Student: A tyrosine, the second of an adjacent pair on a helix, stands out at this site on the target, a BON domain-containing protein from Pirellulaceae.

The target's sequence is: MLHLPGEPAVAEKPMVVQKPVNDSVNNEIDQLRRDILCKFEASSYRQLRGIDVTVGDIGAVELRGEMESYYLRQMAYQTAIETPGVDKVTDRITVRSC

The starting design, a 76-residue minibinder, is: NPFFYFPIHNPDFGYLLYLLSQYALKNPKVSLKKLIKIAKKKYPEFSEEELREVIKQFFKGDPKLKKIFEKIEKNN

In silico complex, binder last:
């Protein structure tokens, strides 16, 4: 008598999972973020690998981190803005200059 | 040093510095004076001394550019 109607209502087909309608936008954002990170990883400038990348709608990209030089900050900006799908880059990288 | 920091964080100014660095790598006989004149034409609000220091700090951020800066500083 303890058969709970709600518990086994999970009789639906567990092997089929439908994605929410907005998953394609999130996939594009995730892919663009990965594309930028891949370019940073491939860079000869090892410090670019420590940059935090946030991607929003419509190709908006934000970069955060700390670089040892303004040259490295500029290289990060150029790498991001040249990535296909990027519309604008907000550079929030700080530079430790002596 | 705010003026030192401010020009380099402008993306358009940073792109000019990047282009100047690539030019110097390809043309090691260029003079620093010429690079300063190019920057001054685009950004006349900065003094030549300010532009020299900004270029110097930019080039010091990479070992190859640091070496090229020492050379172009001596070129006429």
């Amino acid at each position: 008598m303890l058969h709970l109607p709600g518990e086994p209502a999970v009789a639906e087909k567990p092997m089929v999972v439908q994605k929410p309608v907005n998953d394609s936008v999130n996939n594009e954002i995730d892919q663009l973020r990965r594309d930028i990170l891949c370019k940073f990883e491939a860079s000869s400038y090892r410090q670019l690998r420590g940059i935090d990348v946030t991607v929003g709608d419509i190709g908006a990209v934000e970069l955060r981190g700390e670089m040892e030089s303004y040259y490295l900050r500029q290289m990060a900006y150029q790498t991001a803005i040249e990535t296909p799908g990027v519309d604008k880059v907000t550079d929030r990288i700080t530079v430790r200059s002596c | 040093n705010p003026f030192f920091y401010f020009p380099i964080h402008n993306p358009d100014f940073g792109y000019l510095l990047y282009l100047l660095s690539q030019y110097a790598l390809k043309n090691p006989k260029v003079s620093l004076k010429k690079l300063i004149k190019i920057a001054k034409k685009k950004y006349p609000e900065f003094s030549e001394e300010e532009l020299r220091e900004v270029i110097k700090q930019f080039f010091k951020g990479d070992p190859k550019l640091k070496k090229i800066f020492e050379k172009i500083e001596k070129n006429n």

Tutor: That is the target's Tyr71, next to Tyr70. Every structure and effect on binding we discuss comes from computation rather than experiment. Each step edits the binder and is compared with the running best, initially the starting design.

Student: The first edit is p.Tyr15Phe, in helix 2. The starting design has no reliable placement on the target, so Tyr15 has no contacts to cite. Keep or toss, binding-wise?

Tutor: Either. Predicted binding is about the same, and the starting design stays. Removing the ring's hydroxyl leaves the placement uncertain, so there is no interface to interpret.

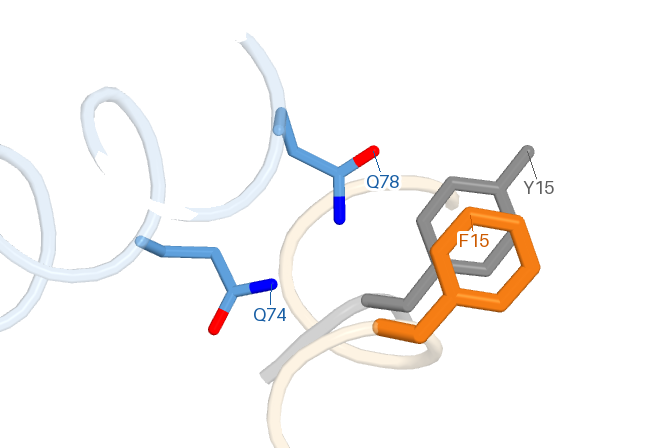
The edit p.Tyr15Phe, with the old side chain in gray, the new one in orange, and target Gln74 and Gln78 in blue. Throughout, dashed lines are the polar contacts of just the one model drawn; the text counts only contacts that most of the models share.

Student: Ser21, also in helix 2, likewise has no dependable contacts. Do the prospects for binding survive p.Ser21Ala intact?

Tutor: Yes, and predicted binding improves, making this the running best. The binder now settles into a definite position, with Ala21 against target Tyr71. A methyl group probably suits that aromatic ring better than a polar hydroxyl does, and alanine also favors a helix.

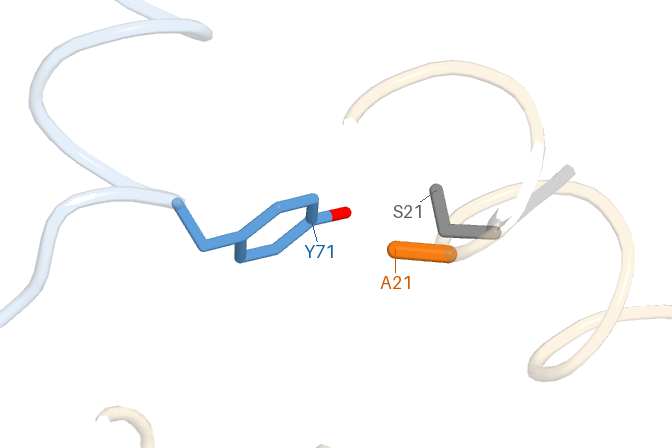
The edit p.Ser21Ala beside target Tyr71.

Student: Its neighbor Gln22 just grazes target Tyr71. Suppose someone swaps in p.Gln22Tyr. Would that be an upgrade for binding?

Tutor: No, a large predicted downgrade, and the binder can no longer be placed with confidence. A bulky, rigid ring may crowd the target tyrosine where flexible glutamine fits alongside it.

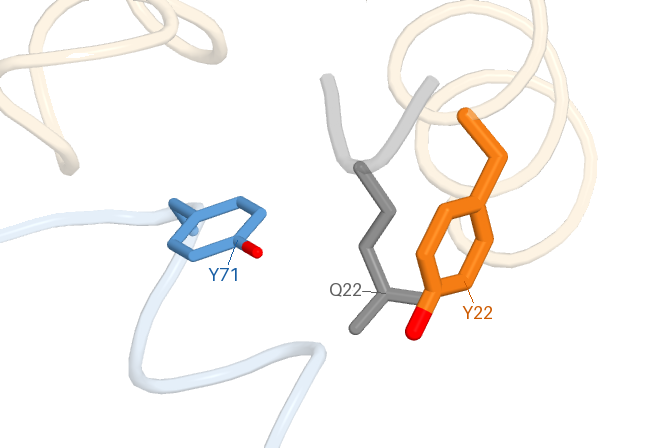
The edit p.Gln22Tyr with target Tyr71.

Student: Phe58, in helix 4, rests against target Tyr70 and Tyr71. Is binding lost with p.Phe58Gln?

Tutor: Yes, predicted binding declines sharply, and no trustworthy arrangement remains. A polar amide is probably a poor substitute for a broad hydrophobic ring that meets both tyrosines at once.

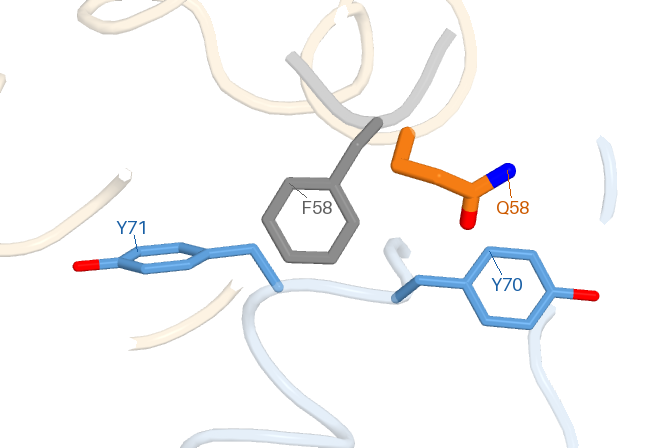
The p.Phe58Gln variant laid onto the earlier design's pose, with target Tyr70 and Tyr71.

Student: This step pairs p.Tyr15Gln with p.Gly61Gln. In the running best, Tyr15 leans on target Gln78, while Gly61, in helix 4, brushes target Glu68 and Ser69. Keep or toss?

Tutor: Toss; computed binding worsens, and the binder's position becomes uncertain. Losing the ring at 15 could remove useful packing, or adding a side chain at 61 could crowd the target's loop. The two effects cannot be separated here.

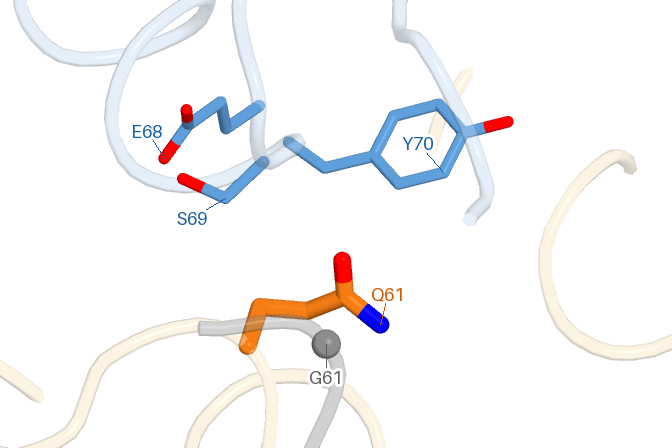
The edit p.Gly61Gln near target Glu68, Ser69 and Tyr70.

Student: Back to Phe58 and its contacts with the target's two tyrosines. Does binding survive p.Phe58Met intact?

Tutor: No, it is predicted to weaken greatly, again without a reliable placement. Methionine is hydrophobic, yet it fails as glutamine does. That suggests the position needs the flat shape and rigidity of the ring as well as its nonpolar character.

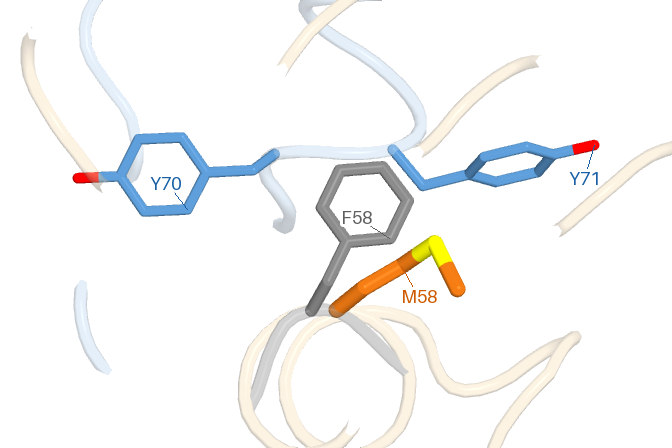
The p.Phe58Met variant overlaid on the earlier design's pose, with target Tyr70 and Tyr71.

Student: Tyr18, in helix 2, lies across target Tyr71, Gln74, Met75 and Gln78. Would swapping in p.Tyr18Gly be an upgrade?

Tutor: No, a steep downgrade in modelled binding, with no convincing complex left. Glycine removes a side chain that spans successive turns of the target's helix. That lost surface is the likely cause, though glycine may also loosen the binder's own helix.

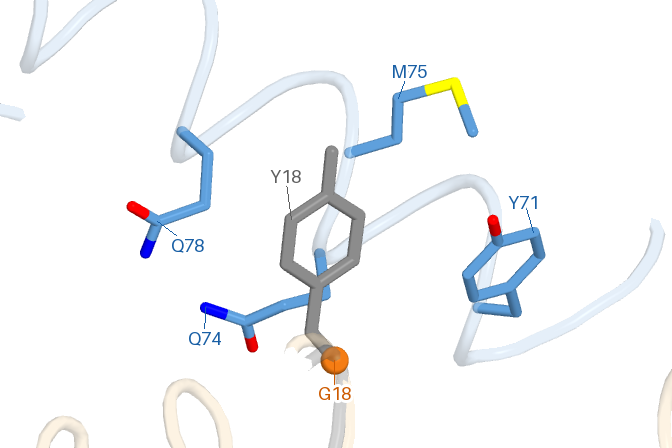
The p.Tyr18Gly variant laid onto the earlier design's pose, with target Tyr71, Gln74, Met75 and Gln78.

Student: Tyr5, in helix 1, makes only glancing contact with target Tyr70. Is binding lost with p.Tyr5Pro?

Tutor: Yes, predicted binding declines. Pro5 has no consistent contact with the target. Binder Phe58 gains packing on target Gln74, but binder Tyr18 leaves target Tyr71, and binder Asp62 loses its hydrogen bond to target Ser69. Proline may distort helix 1 and shift how the whole binder sits.

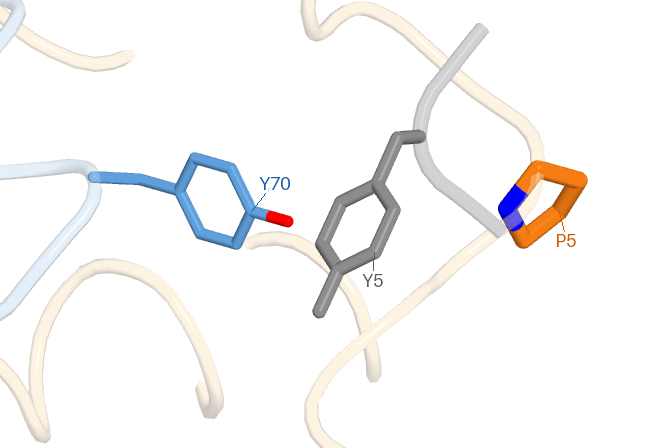
The edit p.Tyr5Pro with target Tyr70.

Student: Leu65, in helix 5, presses on target Tyr71. For p.Leu65Met, keep or toss?

Tutor: Toss; binding is expected to worsen. Met65 still meets that ring, and binder Phe58 gains a backbone-to-backbone hydrogen bond with target Tyr71 and packing on target Gln74. However, binder Asp62 loses both its hydrogen bond to target Ser69 and its contact with Tyr71. Branched leucine may hold this corner in better register than flexible methionine.

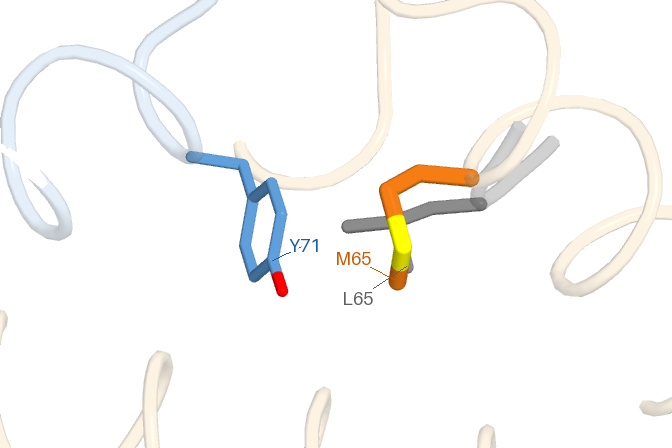
The edit p.Leu65Met against target Tyr71.

Student: Asp62 itself sits in a binder loop, hydrogen-bonding to target Ser69 and nestling against both Ser69 and Tyr71. Does binding survive p.Asp62Glu intact?

Tutor: No, it weakens in the prediction. Glu62 lies against target Tyr45 and Tyr71 but makes no bond to Ser69. New contacts from binder Phe4 to target Tyr70 and binder Phe58 to target Gln74 do not compensate. The charge is unchanged, so the extra methylene probably carries the carboxylate past its partner.

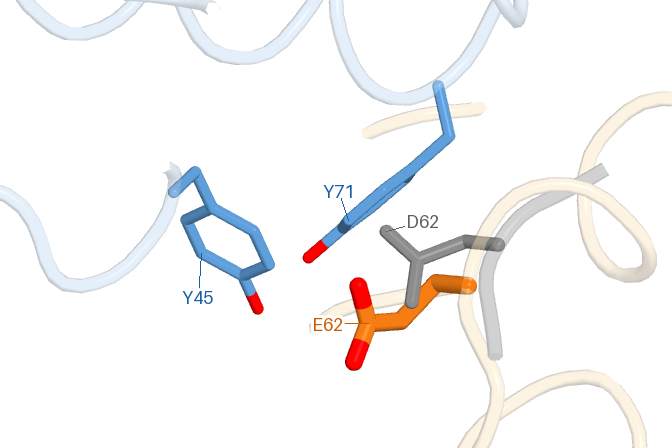
The edit p.Asp62Glu, with the old binder laid onto the new pose, beside target Tyr45 and Tyr71.

Student: Gly14, in helix 2, scarcely reaches target Gln74. Suppose someone swaps in p.Gly14Leu. Would that be an upgrade?

Tutor: Yes, a large predicted upgrade, and it joins Ala21 in the running best. Leu14 only skims target Tyr70, Arg73 and Gln74, so the contacts alone do not explain the size of the gain. Leucine may fill some empty space while steadying a helix that glycine leaves flexible.

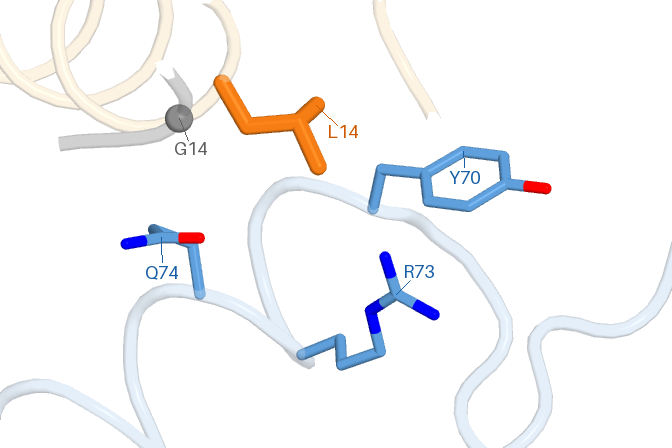
The edit p.Gly14Leu with target Tyr70, Arg73 and Gln74.

Student: Next come p.Pro7Ala in helix 1 and p.Tyr23Phe in helix 2, together. Neither old residue touches the target consistently. Is binding lost?

Tutor: No, the prediction shows a gain, and both edits enter the running best. Neither new residue makes lasting contact either, but binder Leu14 now sits more firmly on target Gln74. The benefit is probably indirect, perhaps through a more regular helix or better internal packing, and neither edit can take the credit alone.

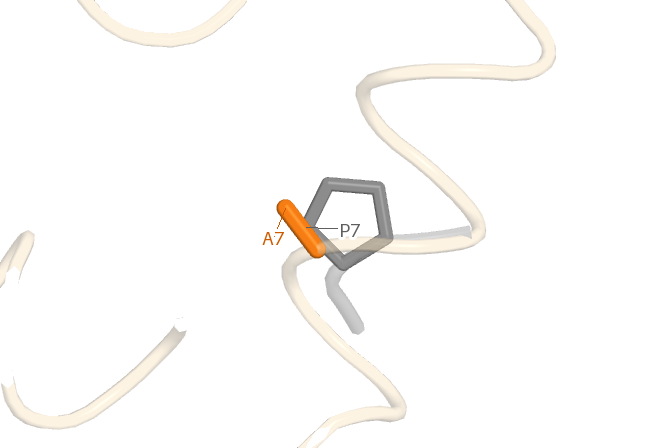
The edit p.Pro7Ala, with no target residue close enough to be drawn.

Student: In helix 5, Pro63 rests on target Glu68, and Lys64 on target Tyr45. Keep or toss p.Pro63Glu with p.Lys64Gln?

Tutor: Either. Computed binding is essentially unaffected, so the running best stays. Glu63 contacts target Glu68 and forms a backbone hydrogen bond with it, but also brings two negative charges close together. Gln64 hydrogen-bonds to target Tyr45. The new bonds and the repulsion may roughly cancel.

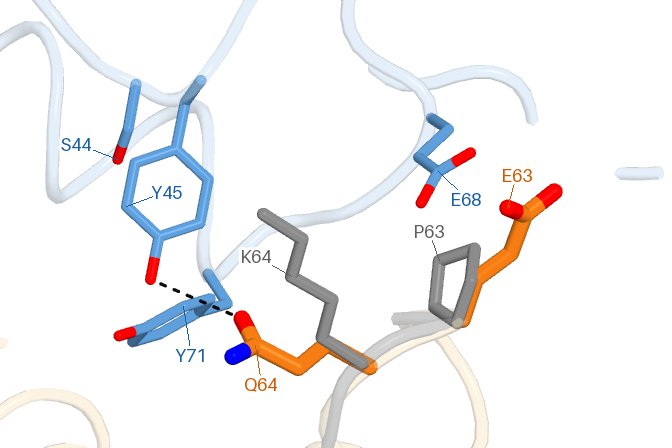
The edits p.Pro63Glu and p.Lys64Gln with target Ser44, Tyr45, Glu68 and Tyr71.

Student: Asn1, in the loop at the binder's amino terminus, has no regular partner on the target. Does binding survive p.Asn1Gly intact?

Tutor: Yes, it is predicted to stay intact, though the edit is not carried forward. Gly1 finds no partner either, so this end probably has little bearing on the interface.

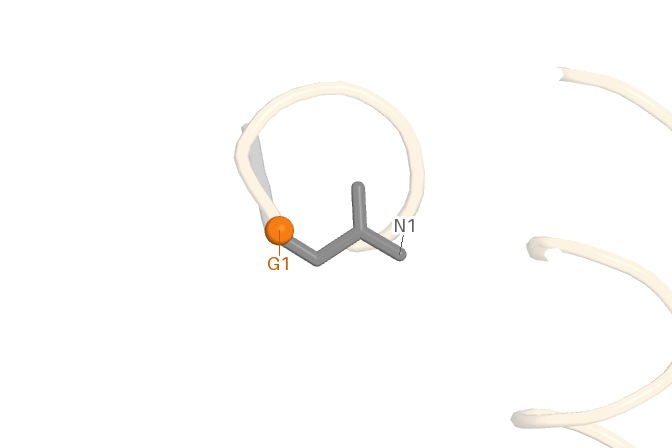
The edit p.Asn1Gly, with no target residue near enough to show.

Student: Ala21 is tucked against target Tyr71. Suppose someone swaps in p.Ala21Leu. Would that be an upgrade?

Tutor: No, a severe downgrade in predicted binding, and the binder loses its well-defined position. Alanine outperforms both serine and leucine, which suggests a space that favors a nonpolar group but has room only for a small one.

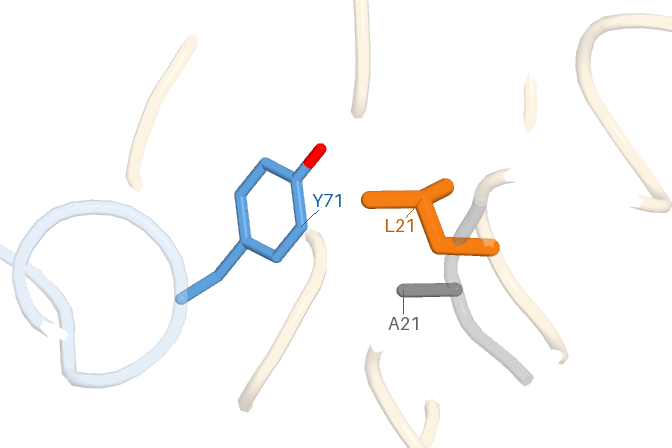
The edit p.Ala21Leu beside target Tyr71.

Student: Now p.Gly61Tyr comes with p.Leu65Met. Gly61 lightly touches target Glu68 and Ser69, and Leu65 lies on target Tyr71. Is binding lost?

Tutor: Yes, modelled binding declines steeply. Tyr61 meets target Ser69 and Cys98, and Met65 stays on Tyr71. Binder Asp62 loses its hydrogen bond and packing with target Ser69, and binder Leu25 comes off target Tyr71. The new ring may displace Asp62, but p.Leu65Met is unfavorable by itself in an earlier design, so both edits may contribute.

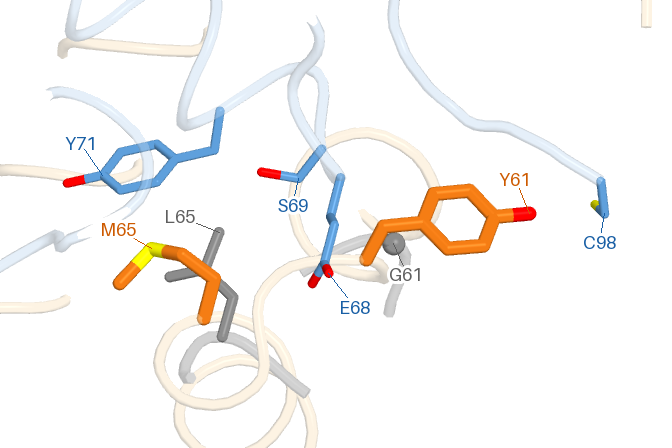
The edits p.Gly61Tyr and p.Leu65Met with target Glu68, Ser69, Tyr71 and Cys98.

Student: Ile8, in helix 1, sits against target Tyr70. For p.Ile8Val, keep or toss?

Tutor: Either. Predicted binding hardly moves, and the running best retains isoleucine. Val8 still reaches Tyr70, although binder Leu25 loses contact with target Tyr71. A slightly smaller branched side chain seems sufficient here.

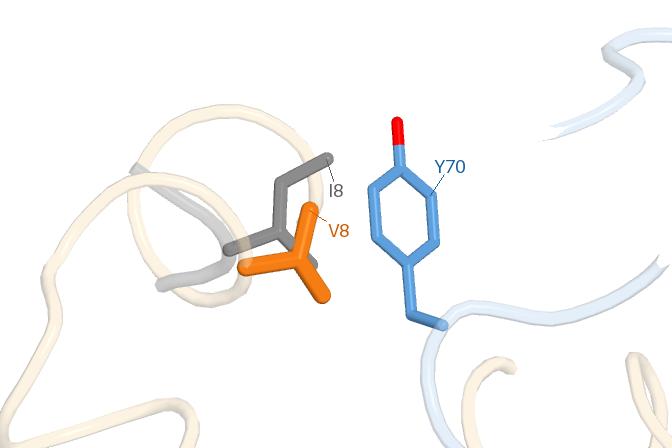
The edit p.Ile8Val against target Tyr70.

Student: Phe4, in the same helix, also rests on target Tyr70. Does binding survive p.Phe4Tyr intact?

Tutor: Yes, about intact in the prediction, and the running best is unchanged. Tyr4 touches that ring only lightly, and binder Leu25 again parts from target Tyr71. Both contacts may be peripheral enough to loosen at little cost.

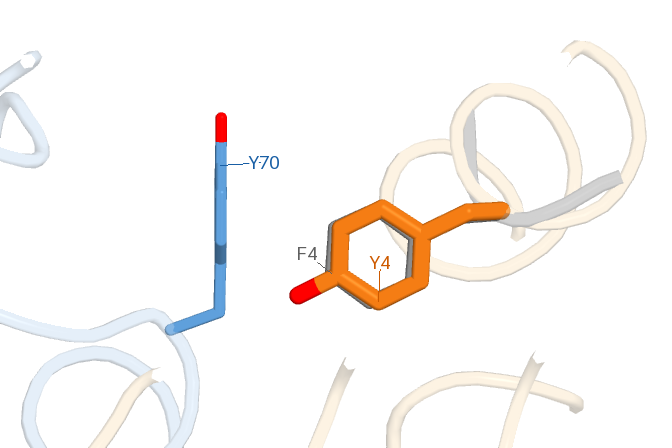
The edit p.Phe4Tyr, with the old binder laid onto the new pose, beside target Tyr70.

Student: Return to Leu65, against target Tyr71. Would swapping in p.Leu65Gln be an upgrade?

Tutor: No, a major predicted downgrade. Gln65 keeps contact with the ring, but binder Leu14 leaves target Gln74, binder Leu25 leaves target Tyr71, and binder Asp62 loses its hydrogen bond to target Ser69. Methionine also costs that bond, so leucine's shape probably matters, with glutamine's polarity adding a further penalty.

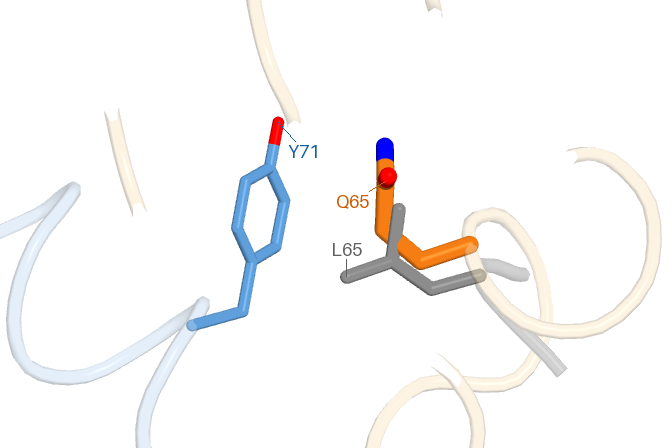
The edit p.Leu65Gln with target Tyr71.

Student: Which design comes out best overall?

Tutor: The one carrying p.Ser21Ala, p.Gly14Leu, p.Pro7Ala and p.Tyr23Phe. It is predicted to bind far better than the start, with a confidently modelled interface.

Its sequence is: NPFFYFAIHNPDFLYLLYLLAQFALKNPKVSLKKLIKIAKKKYPEFSEEELREVIKQFFKGDPKLKKIFEKIEKNN

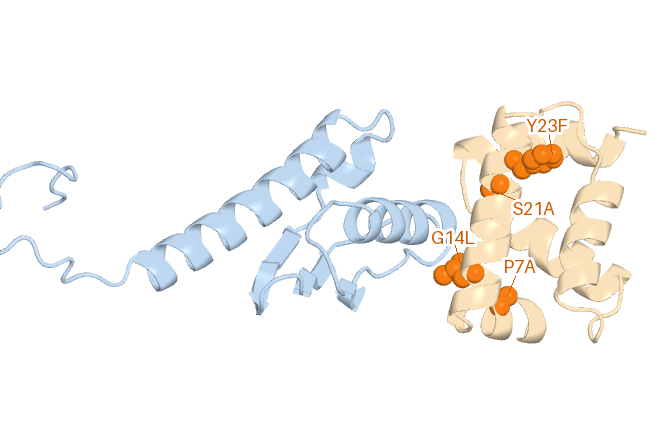
The whole final complex, with the target in pale blue, the binder in pale orange, and side chains that differ from the start as orange spheres.

Student: So what does this target want from a binder?

Tutor: The predictions favor a close fit around target Tyr71. The binder surrounds it with Tyr18, Ala21, Leu25, Phe58, Asp62 and Leu65, while Gln22 supplies a hydrogen bond. Aromatic rings appear central: Phe58 spans both target tyrosines, and Tyr18 stretches along the target's helix to Gln74, Met75 and Gln78. The preferred binder also has a small nonpolar residue at 21, leucine at 65, and a short aspartate at 62 that bonds to target Ser69. At 14, facing target Gln74, leucine is strongly favored over glycine.

The edges look more forgiving. Binder positions 4 and 8, on target Tyr70, accept conservative replacements, and 63 and 64, by target Glu68 and Tyr45, tolerate a polar pair. Residues away from the interface can matter too, as the joint edits at 7 and 23 suggest.

The predictions argue against bulk at binder positions 21 and 22, removing the rings at 18 and 58, lengthening 62, methionine or glutamine at 65, and proline at 5. Larger residues at 61 also deserve caution, although that evidence comes only from paired edits.